Engineer: The target is archaemetzincin: MDLIGIIPTGKVWGLILTDIILDVKEEFRKAGKDVSLDILTERPYPIPRLAFDVNLGKYRVEGFLLKGLDIKTEVERIYKISIDKVLILTDVDICDPPNMNGIGYADMTHLFAIVSMYKLQKGASKAVLKERMVKESLHELGHTYGLDHCSKNNCPMSESHSVLEVDQKSSEFCPRCIAELSESGYGEYWGV

The starting nanobody, numbered sequentially, is: EVQLVESGGGLVQPGGSLRLSCAASGFTFSNGIASWVRQAPGKGLEWVSYIFGFTGNTNYADSVKGRFTISRDNSKNTLYLQMNSLRAEDTASYYCARLISDDGLYLVWGQGTLVTVSS

Computed backbone of the complex, before any changes:
């Protein structure tokens, strides 16, 4: 069973974290993947000030990745915990030029996912914001498991360029993504 | 400033029980990860158990699983280790430890409390 370590940053804190943990776990469980999600910090970690790009007015994802790696490494060393994935949650606008999508990011090493509520929280009730955060967390974590974008709009792996597109997609993985998750979870579900 | 103080150690016969306490000041156990580690005479540090503050999920070293229970009391800001069915090999100094993730990463330890399991 994989451990997904959550690092909330900025002002991301409170009952929304409990809701995200429960719903993301349940959607992976429905897809046949048993995961654990836990918070790695005692409070939201400070926004990395050096990541701010004054010309873009946004925070570069690299700054979050560096702090995420530091926290992952020290938690593993001190507590003898094995952390398989890291999900970083933030309330500031992010970028990874030339990709200026400020909603989410997944790194090439398949270890880190980032989701920003900056755009997702606009005009949102607590329930709507939670739904948006769950969908995008599943999307970016799906990338860390090797999933590509899905052409179907009934899957969190559907590509979303706007908050409206996030609202239109499903939080349930489609059958193709479910099959691929079983393959990426080598040795987990195989009955080994 | 974060401070951790362990207590509850002592001499106990094999098969006996003890409850260790770790009182925290400066921060709370309820949000972060906390652990018990031990050091037997002449040996290195051995991880015993951890608890995730937010979810309350726990894990144990195989050597203590089923005999030891980690818990916390948020109203007293105190971490506990209930040790049952004690054995001679459980003789050690027991420490509570916590990684503080404020504007930096640093490890805080208590002074330790000695547990001696002997006939």
């Amino acid at each position: 069973m994989d451990l997904i370590g959550i690092i909330p940053t900025g002002k991301v804190w409170g009952l929304i974290l409990t809701d995200i943990i429960l719903d993301v776990k349940e959607e992976f469980r429905k897809a046949g993947k048993d995961v654990s999600l836990d918070i790695l910090t005692e409070r939201p970690y400070p926004i990395p000030r050096l990541a701010f790009d004054v010309n873009l007015g946004k925070y570069r994802v690299e700054g979050f990745l560096l702090k995420g790696l530091d926290i992952k490494t020290e938690v593993e060393r001190i507590y003898k915990i094995s952390i398989d994935k890291v999900l970083i949650l933030t309330d500031v606008d992010i970028c990874d030029p030339p990709n200026m999508n400020g909603i989410g990011y997944a790194d090439m090493t398949h270890l880190f996912a980032i989701v920003s509520m900056y755009k997702l929280q606009k005009g949102a009730s607590k329930a709507v914001l939670k739904e948006r955060m769950v969908k995008e967390s599943l999307h970016e974590l799906g990338h860390t498991y090797g999933l590509d974008h899905c052409s179907k709009n009934n899957c969190p792996m559907s590509e979303s360029h706007s908050v409206l597109e996030v609202d239109q997609k499903s939080s349930e993985f489609c059958p193709r993504c479910i099959a691929e998750l079983s393959e990426s979870g080598y040795g987990e579900y195989w009955g080994v | 400033e974060v401070q951790l103080v362990e207590s509850g150690g002592g001499l106990v016969q094999p098969g006996g029980s003890l409850r260790l306490s770790c009182a925290a000041s400066g921060f709370t156990f309820s949000n972060g990860i906390a652990s018990w580690v031990r050091q037997a005479p002449g040996k290195g540090l051995e991880w015993v158990s951890y608890i995730f503050g937010f979810t309350g999920n726990t894990n144990y070293a195989d050597s203590v699983k089923g005999r030891f229970t980690i818990s916390r009391d948020n109203s007293k800001n105190t971490l506990y280790l209930q040790m049952n069915s004690l054995r001679a090999e459980d003789t050690a100094s027991y420490y509570c430890a916590r990684l503080i993730s404020d504007d930096g990463l640093y490890l805080v330890w208590g002074q330790g409390t000695l547990v001696t399991v002997s006939s």

Analyst: All structures and outcomes here come from computational prediction, not measurement.

Engineer: What comes of phenylalanine in place of Leu105, arginine in place of Tyr106 and glutamate in place of Leu107, in the binder's CDR3? Leu105 touches target Asp70, Ile71 and Glu74, Leu107 touches Ile78 on that helix, and Tyr106 has no lasting contact.

Analyst: Predicted binding improves, making this design the parent. Phe105 and Glu107 keep those contacts, and Arg106 stays unengaged. Glu107 adds a possibly helpful salt bridge to target Arg77, despite the like-charged Glu74 nearby, while binder Asp102 loses its bridge to target Arg43.

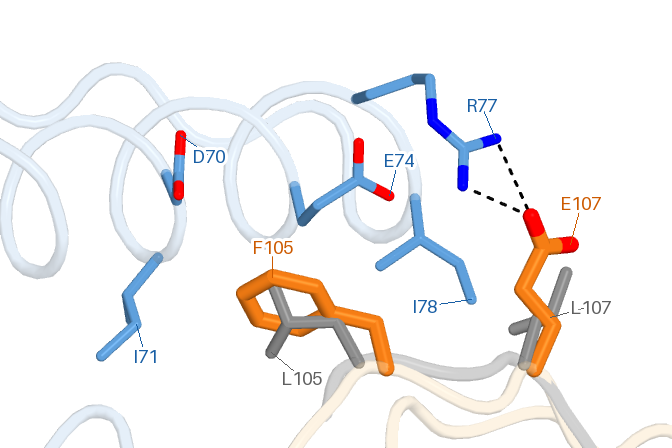
Phenylalanine in place of Leu105 and glutamate in place of Leu107 (old gray, new orange), with target Glu74, Arg77 and Ile78 (blue). Each close-up shows one of several predicted models, with close polar atoms joined by dashes; some don't hold up in repeat predictions, and the text doesn't count them.

Engineer: And asparagine in place of Ile100, which grazes target Glu42, with valine in place of Phe105 on that helix?

Analyst: They are predicted to impair binding greatly. No reliable pose emerges, so contacts cannot explain why.

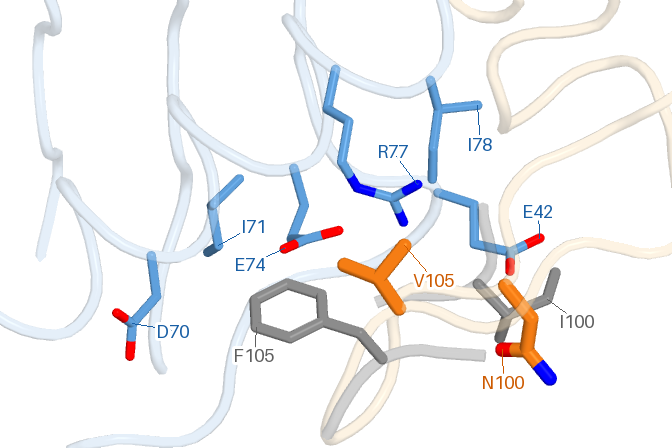
Asparagine in place of Ile100 and valine in place of Phe105, with target Glu42, Ile71 and Glu74.

Engineer: What about methionine in place of Ala34, which brushes target Tyr79, and leucine back in place of Phe105 against the helix?

Analyst: The pair is predicted to improve binding and is carried forward. Both positions keep their contacts, and small shifts elsewhere leave the gain unexplained.

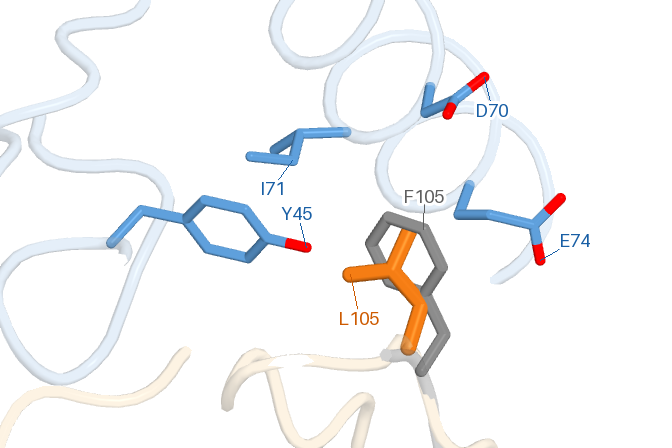
Leucine in place of Phe105, with target Asp70, Ile71 and Glu74.

Engineer: Take valine in place of Thr28 and isoleucine in place of Leu99. Thr28 hydrogen-bonds to target Arg43, while Leu99 rests against target Glu74, Val75, Ile78 and Tyr79.

Analyst: Predicted binding is about unchanged, so the parent stays. Val28 loses the hydrogen bond, while Ile99 preserves leucine's contacts, suggesting that a similarly sized hydrophobic residue fits.

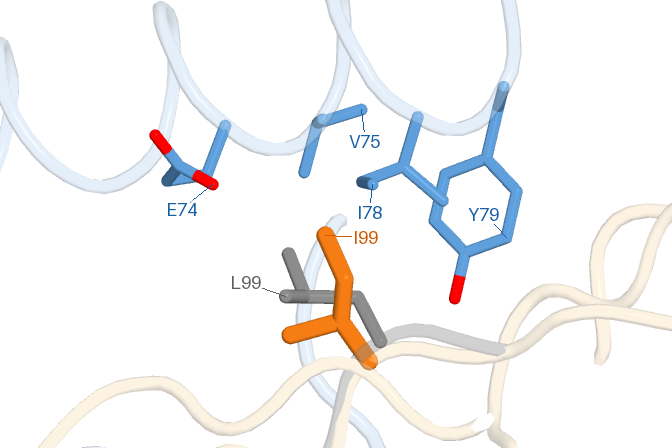
Isoleucine in place of Leu99, with target Val75, Ile78 and Tyr79.

Engineer: How about valine in place of Ile33, which meets target Tyr79 and Ile81, plus tyrosine in place of Leu105, beside target Asp70, Ile71 and Glu74?

Analyst: Modelled binding is severely impaired, with no dependable pose. Shortening Ile33 may loosen hydrophobic packing, but the tyrosine could also be responsible.

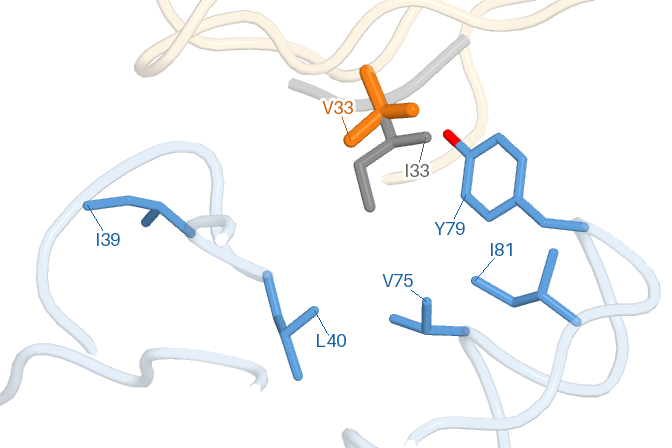
Valine in place of Ile33, with target Tyr79 and Ile81.

Engineer: What follows from valine in place of Leu99 on the target helix, and phenylalanine in place of Asp102, near the target's like-charged Glu42?

Analyst: They are predicted to impair binding sharply. Phe102 gains contact with target Glu42 and Arg43, but Val99 no longer reaches target Val75. That lost reach may matter, though neither substitution is isolated.

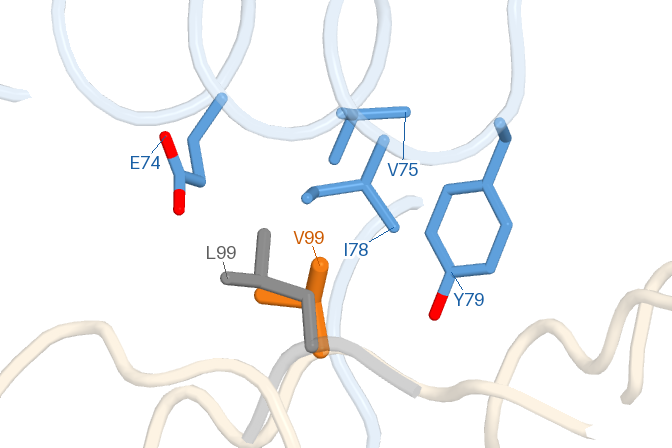
Valine in place of Leu99, with target Val75, Ile78 and Tyr79.

Engineer: And lysine in place of that same Leu99, with valine in place of Phe54, which nestles against target Trp13, Leu17, Ile21 and Ile39?

Analyst: A large impairment of binding is predicted, and the placement becomes uncertain. Plausibly, lysine brings charge into a nonpolar contact while valine underfills the other patch.

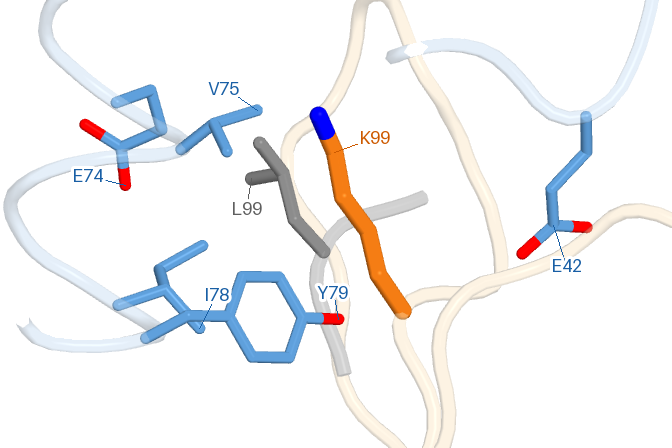
Lysine in place of Leu99, with target Glu74, Val75 and Tyr79.

Engineer: Consider valine in place of Asn31, valine in place of Ile33 and arginine in place of Thr55. Asn31 touches target Trp13 and Glu42, Ile33 meets target Tyr79 and Ile81, and Thr55 hydrogen-bonds to target Asp38.

Analyst: Together they greatly impair predicted binding, leaving no trustworthy pose. Val33 again accompanies a loss, though bulky arginine might also disrupt the bonding to Asp38.

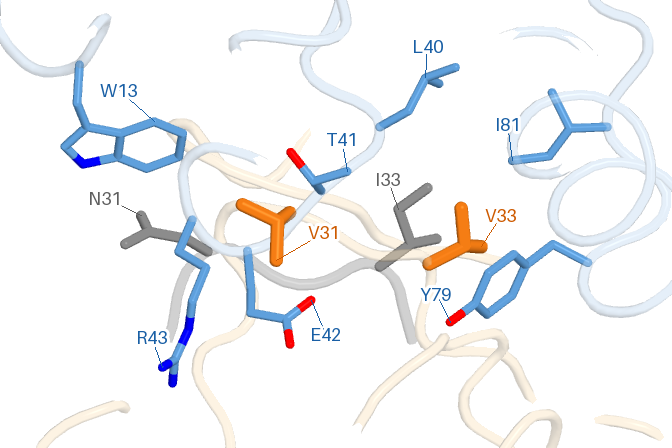
Valine in place of both Asn31 and Ile33, overlaid on the parent's pose, with target Trp13, Glu42 and Tyr79.

Engineer: What if valine in place of Asn31, beside target Trp13, comes with asparagine in place of Leu99, against the helix?

Analyst: Binding is expected to be heavily impaired. The pose is unresolved, but a small polar residue probably suits leucine's hydrophobic surroundings poorly.

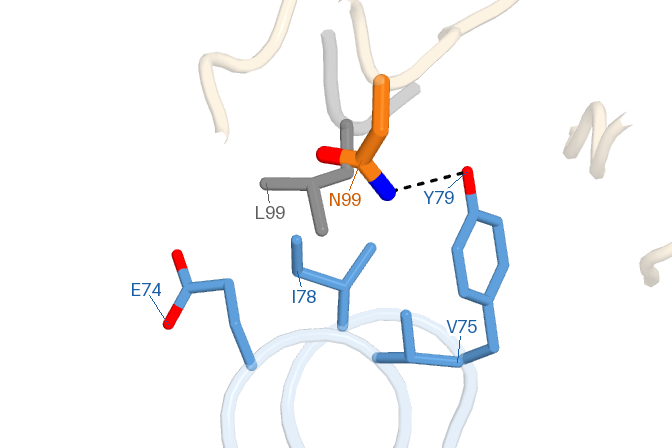
Asparagine in place of Leu99, with target Val75, Ile78 and Tyr79.

Engineer: And alanine in place of Met34, which skims target Tyr79, plus proline in place of Gly53, which lacks a stable contact?

Analyst: This design is predicted to impair binding severely and has no credible pose. Proline may distort CDR2 between binder Phe52 and Phe54, although losing methionine could contribute.

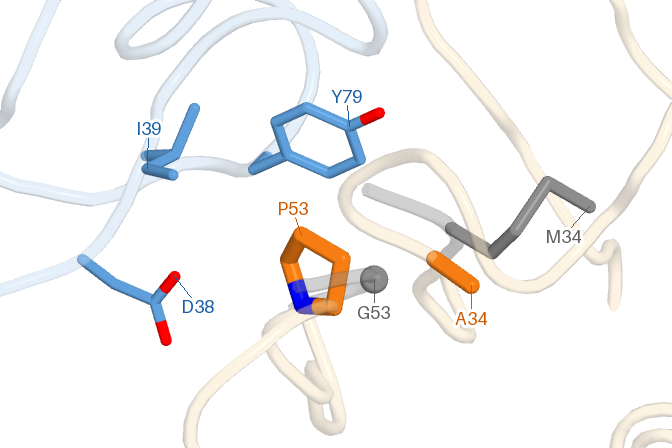
Alanine in place of Met34 and proline in place of Gly53, with target Asp38, Ile39 and Tyr79.

Engineer: How does valine in place of Thr28 fare with isoleucine in place of Ser101? Thr28 bonds to target Arg43, and Ser101 touches target Thr41 and hydrogen-bonds to the adjacent Glu42.

Analyst: Computed binding improves, and this becomes the parent. Val28 makes no steady contact, while Ile101 trades serine's hydrogen bonding for packing against target Thr41, Tyr45 and Ile71. That packing is the likelier cause, since the earlier design with Val28 shows no gain.

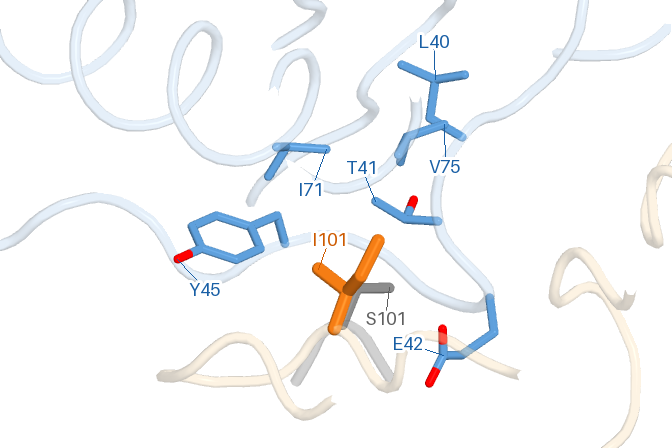
Isoleucine in place of Ser101, with target Thr41, Tyr45 and Ile71.

Engineer: What about glutamate in place of Phe52, proline in place of Leu99 and phenylalanine in place of Leu105? Phe52 contacts target Leu3, Asp38 and Ile81, and both leucines lie along the helix.

Analyst: Predicted binding is greatly impaired, without a reliable pose. Glutamate may repel Asp38, and proline could disturb the backbone hydrogen bond from position 99 to target Tyr79.

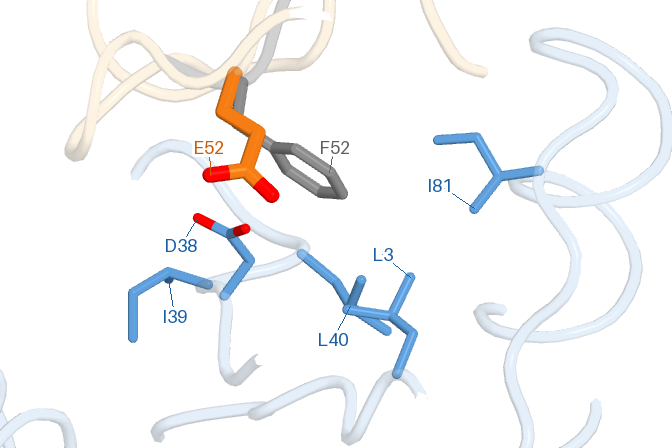
Glutamate in place of Phe52, overlaid on the parent's pose, with target Leu3, Asp38 and Ile81.

Engineer: And asparagine in place of Phe54, on the target's Trp13 patch, with phenylalanine in place of Leu105, now touching only target Asp70 and Glu74?

Analyst: The pair is predicted to impair binding. Phe105 reaches target Ile71. Asn54 hydrogen-bonds to the backbone of target Ile39 but abandons Trp13, Leu17 and Ile21, probably a poor exchange.

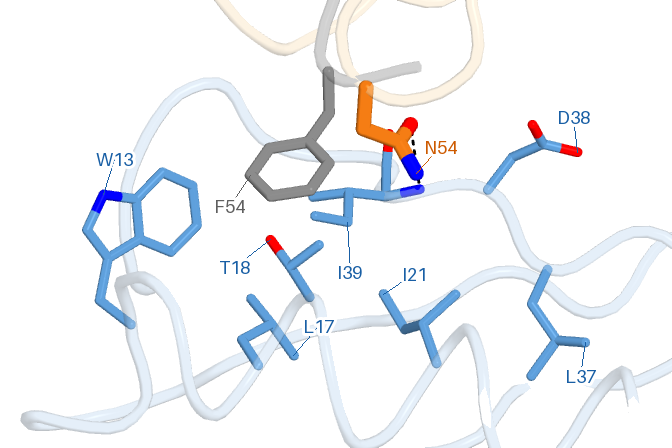
Asparagine in place of Phe54, with target Trp13, Leu17, Ile21 and Ile39.

Engineer: Suppose phenylalanine in place of that Leu105 comes instead with valine in place of Ser35, which touches target Tyr79.

Analyst: That is predicted to improve binding, giving a new parent. Val35 offers Tyr79 a less polar neighbor, and Phe105 adds target Ile71 to leucine's contacts. Either could account for the gain.

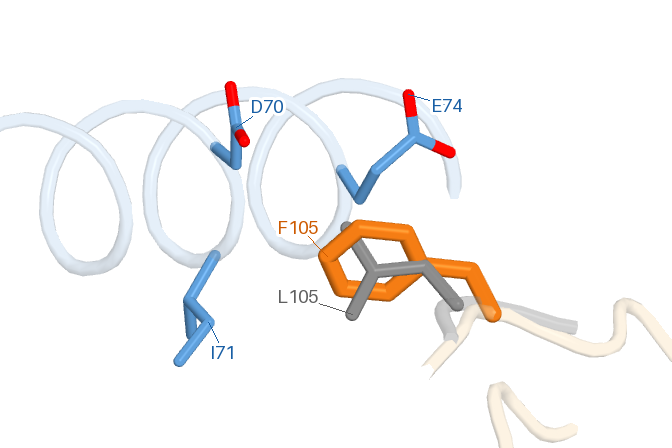
Phenylalanine in place of Leu105, with target Asp70, Ile71 and Glu74.

Engineer: What of threonine in place of Ile33, against target Tyr79 and Ile81, and glutamate in place of Phe54, on the Trp13 patch?

Analyst: They strongly impair modelled binding, and no convincing pose remains. Both put polar groups at hydrophobic contacts, which likely explains the loss.

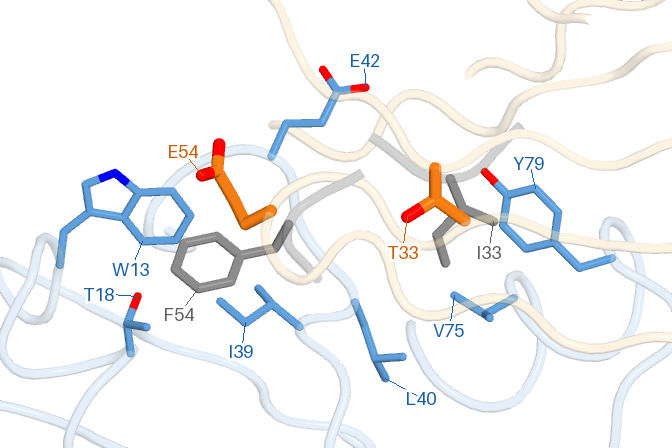
Threonine in place of Ile33 and glutamate in place of Phe54, with target Trp13, Ile39 and Tyr79.

Engineer: Which design is best overall?

Analyst: The current parent, predicted to bind far better than the start, carries Val28, Met34, Val35, Ile101, Phe105, Arg106 and Glu107: EVQLVESGGGLVQPGGSLRLSCAASGFVFSNGIMVWVRQAPGKGLEWVSYIFGFTGNTNYADSVKGRFTISRDNSKNTLYLQMNSLRAEDTASYYCARLIIDDGFREVWGQGTLVTVSS

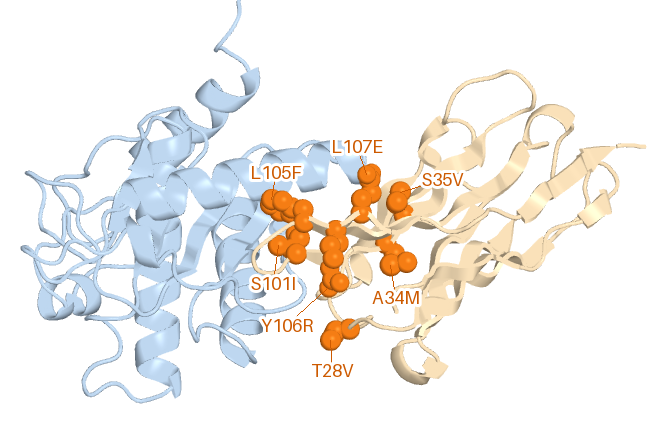
The final complex, with the target pale blue, the binder pale orange and side chains that differ from the start as orange spheres.

Engineer: What does this target want from a binder?

Analyst: The predictions favor hydrophobic packing with polar contacts alongside, though individual roles are inferred from combined substitutions. In CDR2, aromatic Phe54 covers target Trp13, Leu17, Ile21 and Ile39, Phe52 meets target Ile81, and Thr55 and Asn57 hydrogen-bond to target Asp38. In CDR1, aliphatic Ile33 and Val35 lie against target Tyr79.

Along the target helix, the favored CDR3 has leucine or isoleucine at 99, isoleucine at 101, and glutamate at 107 facing target Arg77. Position 105 takes phenylalanine or leucine, depending on the accompanying substitutions.

The predictions argue against smaller, polar or charged residues at binder positions 33, 54 and 99, and more tentatively against glutamate at 52 or proline at 53 or 99.